# Side-chain substitutions in a minibinder against Caldivirga N-(5'-phosphoribosyl)anthranilate isomerase

The binder covers a surface of Caldivirga N-(5'-phosphoribosyl)anthranilate isomerase made mostly of loops, where glycines and prolines lie among aromatic and charged side chains. Two helices of the 63-residue binder rest against it. All structures and outcomes here are computed predictions, with no experimental measurement behind them.

Target sequence: MTLLKVCGLTRRIDVEFIDKHADYAGFIIHSDVKTQRLLSPNEARDLASTLSKAKPVAVVRGLGLRDAVELATGLGFPILQYHGVVNVDEYLSGQGNINLAPVIEYSDDSTVVKTIEEYLTMSNVEYILIDAPKAGYRLFEYGLKIPLSIIRRVVGLSRIGVAGGIGPGNVKFIIKYNPFLIDVNSGVESSPGVKDWRLIMEVVKVIKGEGAP

Starting binder: MTKEEIAEQLEKLLRFLASEFEKMVKEGASVDELEIHIRGARSNLYDFFEDAEMALEEIKKNS

Modelled complex:
């Protein structure tokens, strides 16, 4: 069964809501891009501490991997979602006691598949996330920011998640491929950093089926 | 994105959101389903505008 991550959480009430319905909860603790979803490290730690079911994920963009690991580990996060290129040799030589969720920005199917194969040689990978590139905005099928072609290419590979413009209107076109993880952020918001619970529940219904608890 | 790509991608996004709404109406979607589409469309547009602002800032830095 496909897992659900809700990212960009900023409000305690949203964290409490998604704890009942999501498998992962994402907290953006550093970003080289201005975002209204950014939390101070202490705010992120405090919000994450209220979770009882969902796993907290520290999300970092714009730091080197060592610094990102130190930041997330120092705050007590069990998982680091890392928006940056991972050098596998550097990871193996300097890894901490944290599970890594590297993000691959979509460029083309063959490059993404090759990078996935490299990342799967690393230990302690929680998931690998295919997401839209930081630079450039491009729509593919059904308003997605990554094409269905890459989702099809990764069917049957271990621990591959998908992100990029996913919400109630297009999640049905992804779920049929049974990805390990679907990551939603802006596609389930009423405004930046504020989750829309109706949009979330529509995604939950598609992923978990009718009447999902 | 270039300035030209911003214009092209905005038009593409608006066309997609509008065509999906029209299709839902034609297929008999409920008012609740239509509201959810509108809410999701608003989220997509905010996301696009954030990306466009970043692209324009990058263009300024390179000019």
């Amino acid at each position: 069964m496909t897992l659900l991550k809700v990212c960009g959480l900023t409000r305690r009430i949203d964290v409490e809501f998604i704890d009942k319905h999501a498998d992962y909860a994402g907290f953006i603790i550093h970003s080289d891009v201005k975002t209204q979803r950014l939390l101070s490290p202490n705010e992120a730690r405090d919000l994450a501490s209220t979770l009882s079911k969902a796993k907290p994920v520290a999300v970092v963009r714009g730091l080197g991997l060592r610094d990102a690991v130190e930041l997330a580990t120092g705050l007590g996060f069990p998982i680091l979602q890392y928006h940056g290129v991972v050098n596998v040799d550097e990871y193996l030589s300097g890894q901490g006691n944290i599970n890594l969720a590297p993000v691959i920005e979509y460029s083309d199917d063959s490059t993404v598949v090759k990078t996935i194969e490299e990342y799967l040689t690393m230990s302690n990978v929680e998931y690998i996330l295919i997401d839209a590139p930081k630079a450039g905005y491009r729509l593919f099928e059904y308003g997605l920011k990554i094409p269905l072609s890459i989702i099809r290419r990764v069917v049957g590979l271990s621990r591959i998640g998908v992100a990029g413009g996913i919400g109630p209107g297009n999640v049905k076109f992804i779920i049929k491929y049974n990805p390990f993880l679907i990551d939603v952020n802006s596609g389930v918001e009423s405004s930046p950093g504020v989750k829309d619970w109706r949009l979330i529940m529509e995604v939950v219904k598609v992923i978990k089926g009718e009447g999902a608890p | 994105m270039t300035k030209e790509e911003i214009a092209e991608q905005l038009e593409k996004l608006l066309r997609f959101l509008a065509s999906e709404f029209e299709k839902m109406v034609k297929e008999g979607a409920s008012v609740d389903e239509l509201e959810i589409h509108i809410r999701g469309a608003r989220s997509n547009l905010y996301d696009f505008f954030e990306d466009a602002e970043m692209a324009l800032e990058e263009i300024k830095k390179n000019s």

Each trial alters the baseline, meaning the best binder so far, and is compared with it.

## Trial 1: Q9->D

In helix 1, binder Q9 lies against target Y137 and hydrogen-bonds to the backbone of target L139. With aspartate, the design ranks far higher and becomes the baseline.

D9 keeps that bond, touches target R138 and L139, and forms a salt bridge with R138, as binder E5 and E8 now also do. Surrounding the arginine with negative charge probably explains the gain.

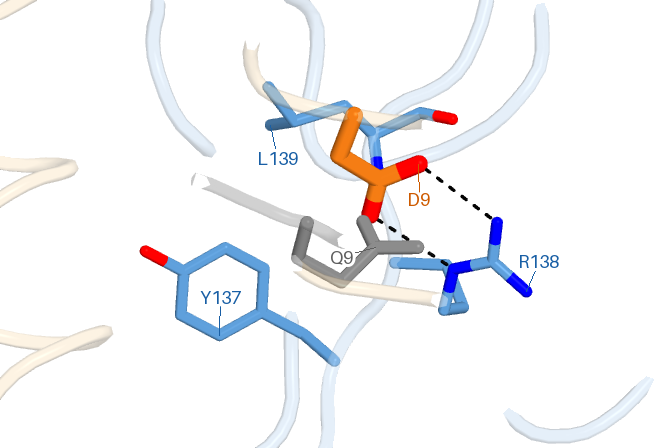
Q9->D beside target Y137, R138 and L139, with the old side chain gray, the new one orange and target residues blue. Each close-up shows one of several predicted models, with close polar atoms joined by dashes; a bond that most other predictions lack is treated as absent in the text.

## Trial 2: L17->Y and R42->D

Neither binder L17 in helix 1 nor R42 in helix 2 has a lasting target contact. The predicted effect is positive, and both substitutions are kept.

The new residues also lack lasting contacts, although binder K12 now leans on target L139 and binder F16 on target N170. The benefit may be indirect and cannot be assigned to either substitution.

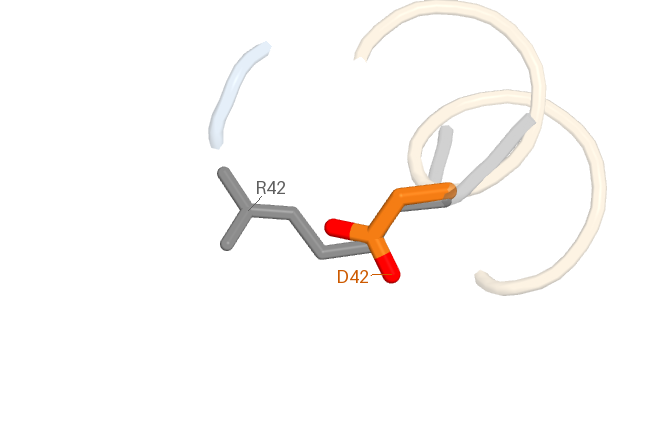
R42->D, with no target residue near enough to draw.

## Trial 3: I36->A

Binder I36, in helix 2, rests against target E202. The modelled interface deteriorates sharply, so isoleucine stays.

A36 still reaches E202, while binder F16 loses target N170. These contacts hardly explain so large a drop; isoleucine's hydrophobic bulk may help seat the helix.

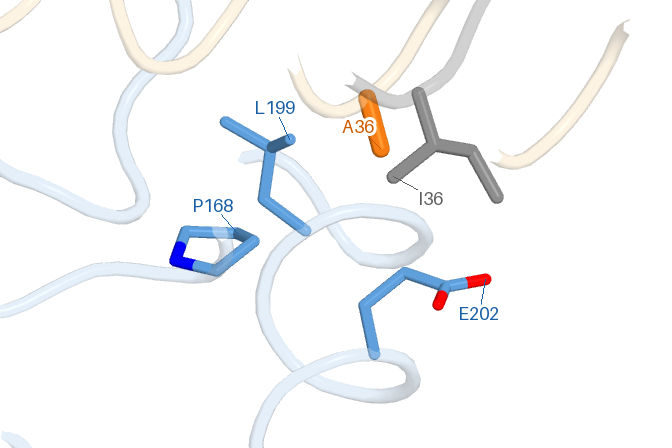
I36->A near target P168, L199 and E202.

## Trial 4: S43->A and N44->L

In helix 2, binder S43 touches target G187 and hydrogen-bonds to the target backbone at S186 and E189. Binder N44 grazes target G143 and G165. The pair is predicted to be helpful and joins the baseline.

A43 gives up the hydrogen bonds but retains G187, and L44 settles against G165 and G187. Nonpolar side chains may suit this glycine-rich patch, though neither substitution is tested alone.

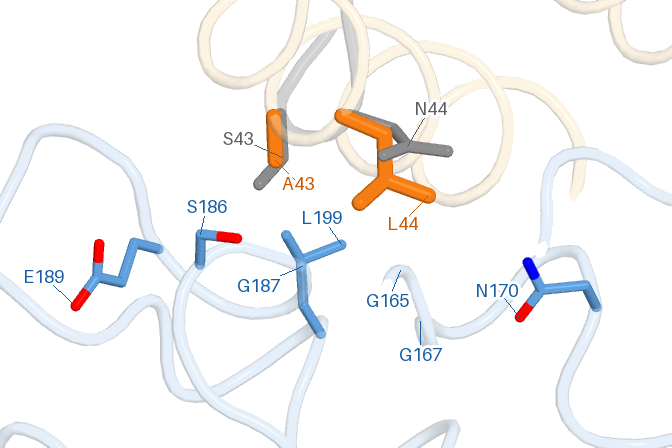
S43->A and N44->L amid target G165, S186, G187 and E189.

## Trial 5: D32->E and Y46->F

Along helix 2, binder D32 brushes target R198, and binder Y46 lies on target P192. The ranking is essentially unchanged, and the baseline stands.

E32 and F46 reproduce those contacts, suggesting that the proline is served by the aromatic ring without needing its hydroxyl.

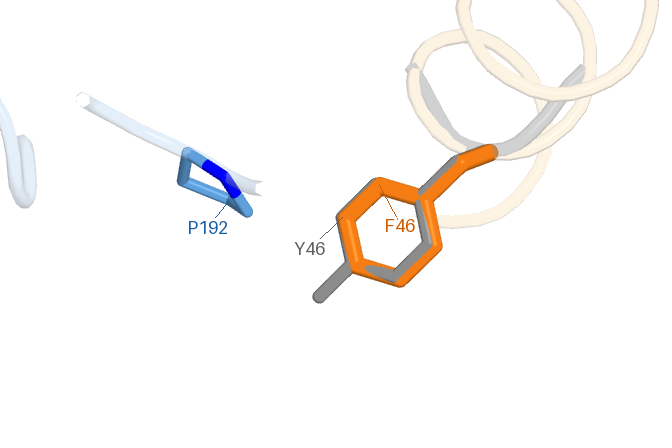
Y46->F beside target P192.

## Trial 6: E20->Q

Binder E20, in helix 1, forms a salt bridge with target K172 and touches target F173. The substitution is predicted to be harmless but is not adopted.

Q20 only skims both residues, so the salt bridge appears dispensable.

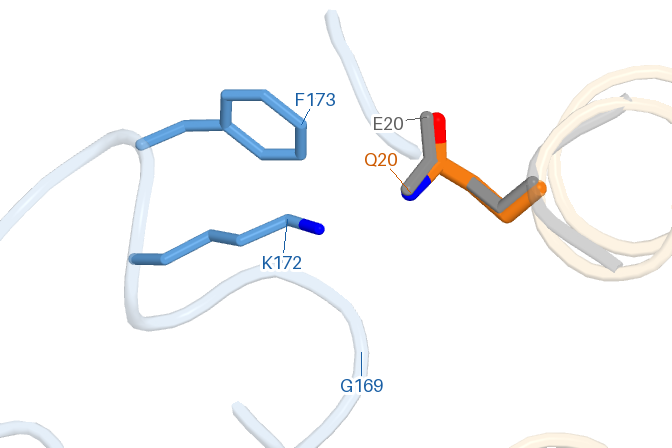
E20->Q near target G169, K172 and F173.

## Trial 7: F48->W and E50->T

In helix 2, binder F48 meets target L139, while binder E50 makes marginal contact with target Q36 and P192. The predicted effect is neutral, and neither change is kept.

W48 additionally reaches target Y137, and T50 has no persistent partner. The larger ring seems to fit without an evident advantage.

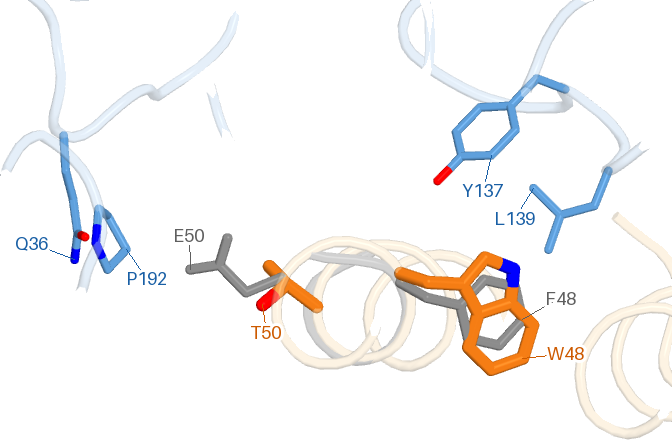
F48->W and E50->T with target Q36, Y137, L139 and P192.

## Trial 8: E8->D

Binder E8, in helix 1, forms a salt bridge with target R138. The variant ranks about level with the baseline, which keeps E8.

The shorter D8 scarcely reaches the arginine. Binder E5 and D9 may already supply enough negative charge.

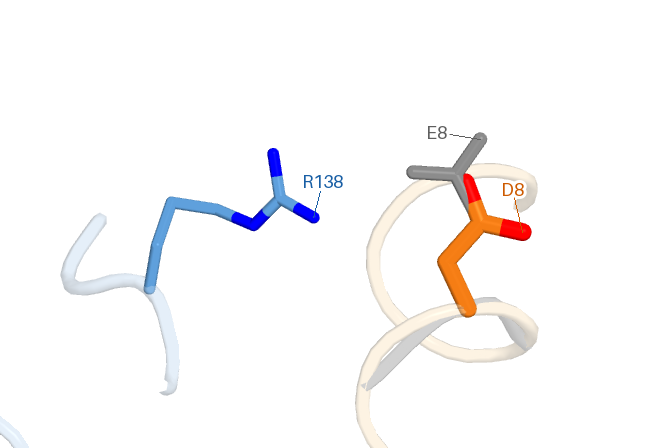
E8->D beside target R138.

## Trial 9: L44->M

Binder L44 covers target G165 and G187. With methionine, the modelled interface neither improves nor deteriorates, and leucine remains.

M44 holds both contacts and adds target I166, so extra reach apparently brings little here.

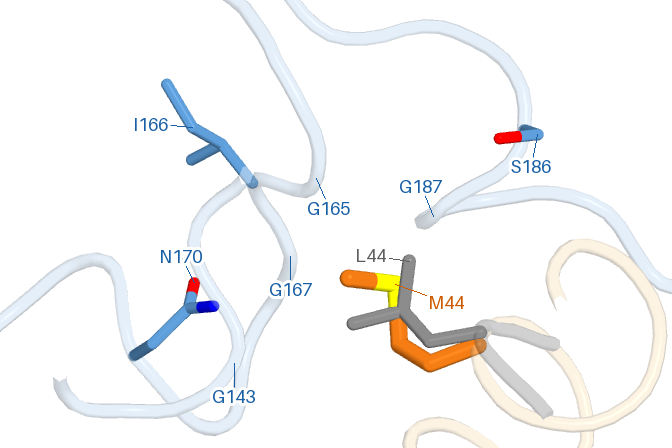
L44->M near target G165, I166 and G187.

## Trial 10: F16->Y and R39->P

Binder F16, in helix 1, nestles among target Y142, G169, N170 and F173. Binder R39, in helix 2, forms a salt bridge with target D196, close to the like charge of target R198. The predicted effect is strongly negative, and the pair is dropped.

The variant cannot be placed reliably on the target. Proline lacks a backbone amide hydrogen and probably disrupts helix 2, though the added tyrosine hydroxyl could also contribute.

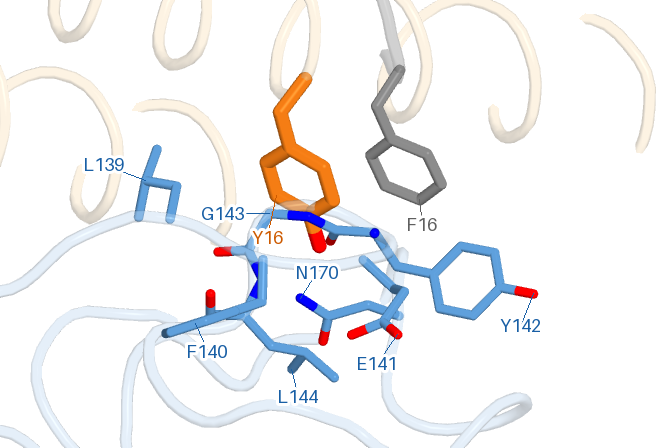
F16->Y, overlaid on the earlier design's pose, near target Y142, G143 and N170.

## Trial 11: F16->Q and D32->W

Binder F16 contacts the target patch that includes Y142 and F173, while binder D32 just reaches target R198. This variant ranks lower and is set aside.

Q16 retains only Y142, adding a hydrogen bond to its backbone, and W32 meets target E202. Binder Y17 gains target Y142 and G169, but binder K12 and L44 lose their packing against target L139 and G187, respectively. Removing the aromatic ring is a plausible cause, although the tryptophan may share responsibility.

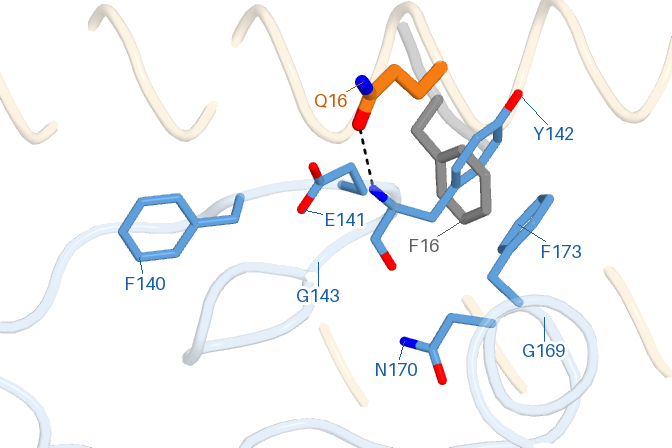
F16->Q among target Y142, G169, N170 and F173.

## Trial 12: L44->A

Alanine replaces binder L44, which sits over target G165 and G187. The change is predicted to be harmless, with no gain to carry forward.

A44 makes no sustained target contact. Leucine's packing therefore seems inessential, and the gain in trial 4 may come from removing asparagine or from S43->A.

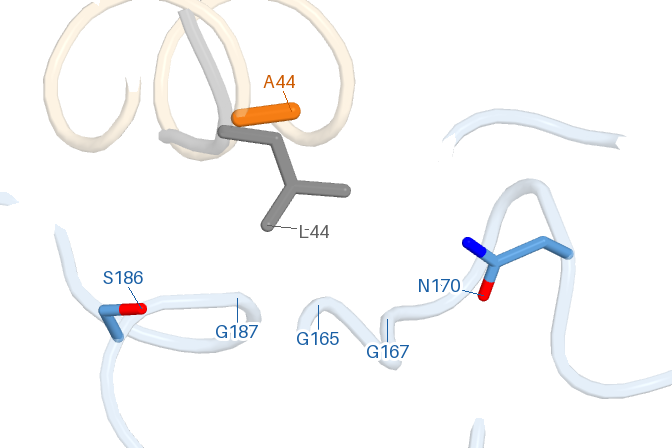
L44->A near target G165 and G187.

## Trial 13: E8->W and A43->T

Binder E8 pairs with target R138, and binder A43 touches target G187. The modelled interface deteriorates, so the baseline holds.

W8 loses the salt bridge, and binder K12 stops leaning on target L139. T43 keeps G187 and adds packing and a backbone hydrogen bond at target E189. Since trial 8 tolerates losing the same bridge, tryptophan's bulk or a larger, polar residue at 43 is the likelier cause.

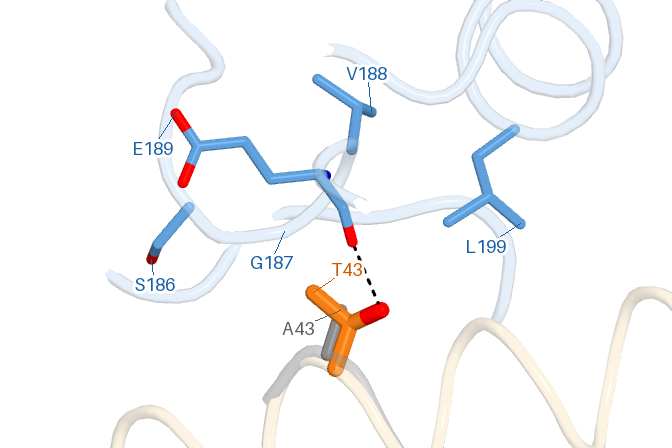
A43->T beside target S186, G187 and E189.

## Trial 14: E53->K

Binder E53, in helix 2, has no regular partner on the target. Reversing its charge leaves the ranking about the same, and glutamate stays.

K53 likewise finds no partner, which probably explains the tolerance.

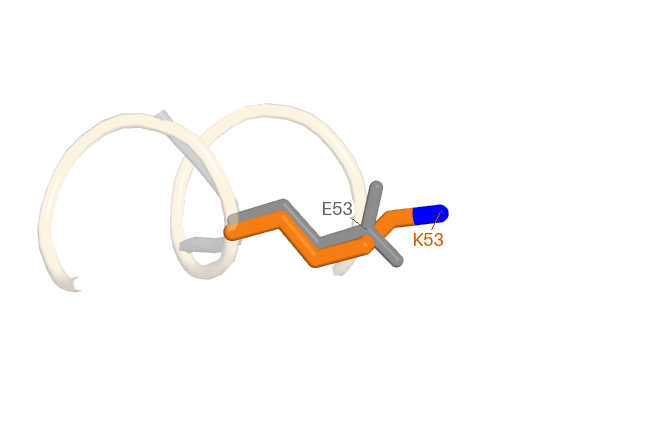
E53->K, with no target residue close enough to show.

## Trial 15: A7->V and D9->N

In helix 1, binder A7 lacks lasting target contacts, while binder D9 forms a salt bridge with target R138 and holds target L139. The substitutions are predicted to be harmful and are not kept.

V7 remains uninvolved. N9 touches R138 and L139 and hydrogen-bonds to the target backbone at Y137 and L139, but loses the salt bridge. Binder F48 leaves L139, while binder M1, E50 and M54 gain target Y137, R37 and V33, respectively. The lost charge is the likely reason, consistent with trial 1, though valine's effect is not isolated.

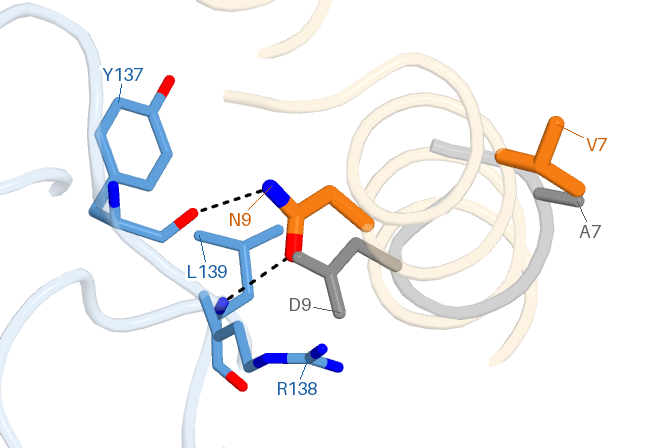
D9->N and A7->V with target Y137, R138 and L139.

## The final design: Q9->D, L17->Y, R42->D, S43->A and N44->L

The best design is the baseline set in trial 4, which ranks far higher than the start and has a confidently predicted interface.

Final binder: MTKEEIAEDLEKLLRFYASEFEKMVKEGASVDELEIHIRGADALLYDFFEDAEMALEEIKKNS

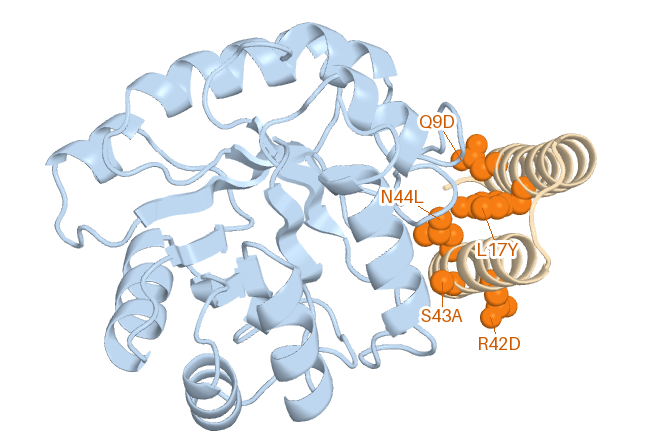
The final complex, with the target pale blue, the binder pale orange and side chains that differ from the start as orange spheres.

## What this target wants from a binder

On binder helix 1, the predictions favor aspartate at 9, facing target R138 and L139, and probably phenylalanine at 16, against target Y142 and F173. On helix 2, they favor isoleucine's bulk at 36 and probably a small nonpolar residue at 43, beside target G187. Leucine, methionine and alanine serve about equally at 44. Binder Y17 and D42 are favored as a pair, perhaps indirectly.

Binder E35 pairs with target R198, and binder D47 and D51 with target K145, but their importance is untested. The salt bridges from binder positions 8 and 20 each appear expendable, and positions 46, 48, 50 and 53 tolerate the changes tried.

The predictions argue against shrinking binder residue 36. Less certainly, because the substitutions come in pairs, they also disfavor neutralizing 9, removing the ring at 16, enlarging 8 and 43 together, and placing proline within helix 2.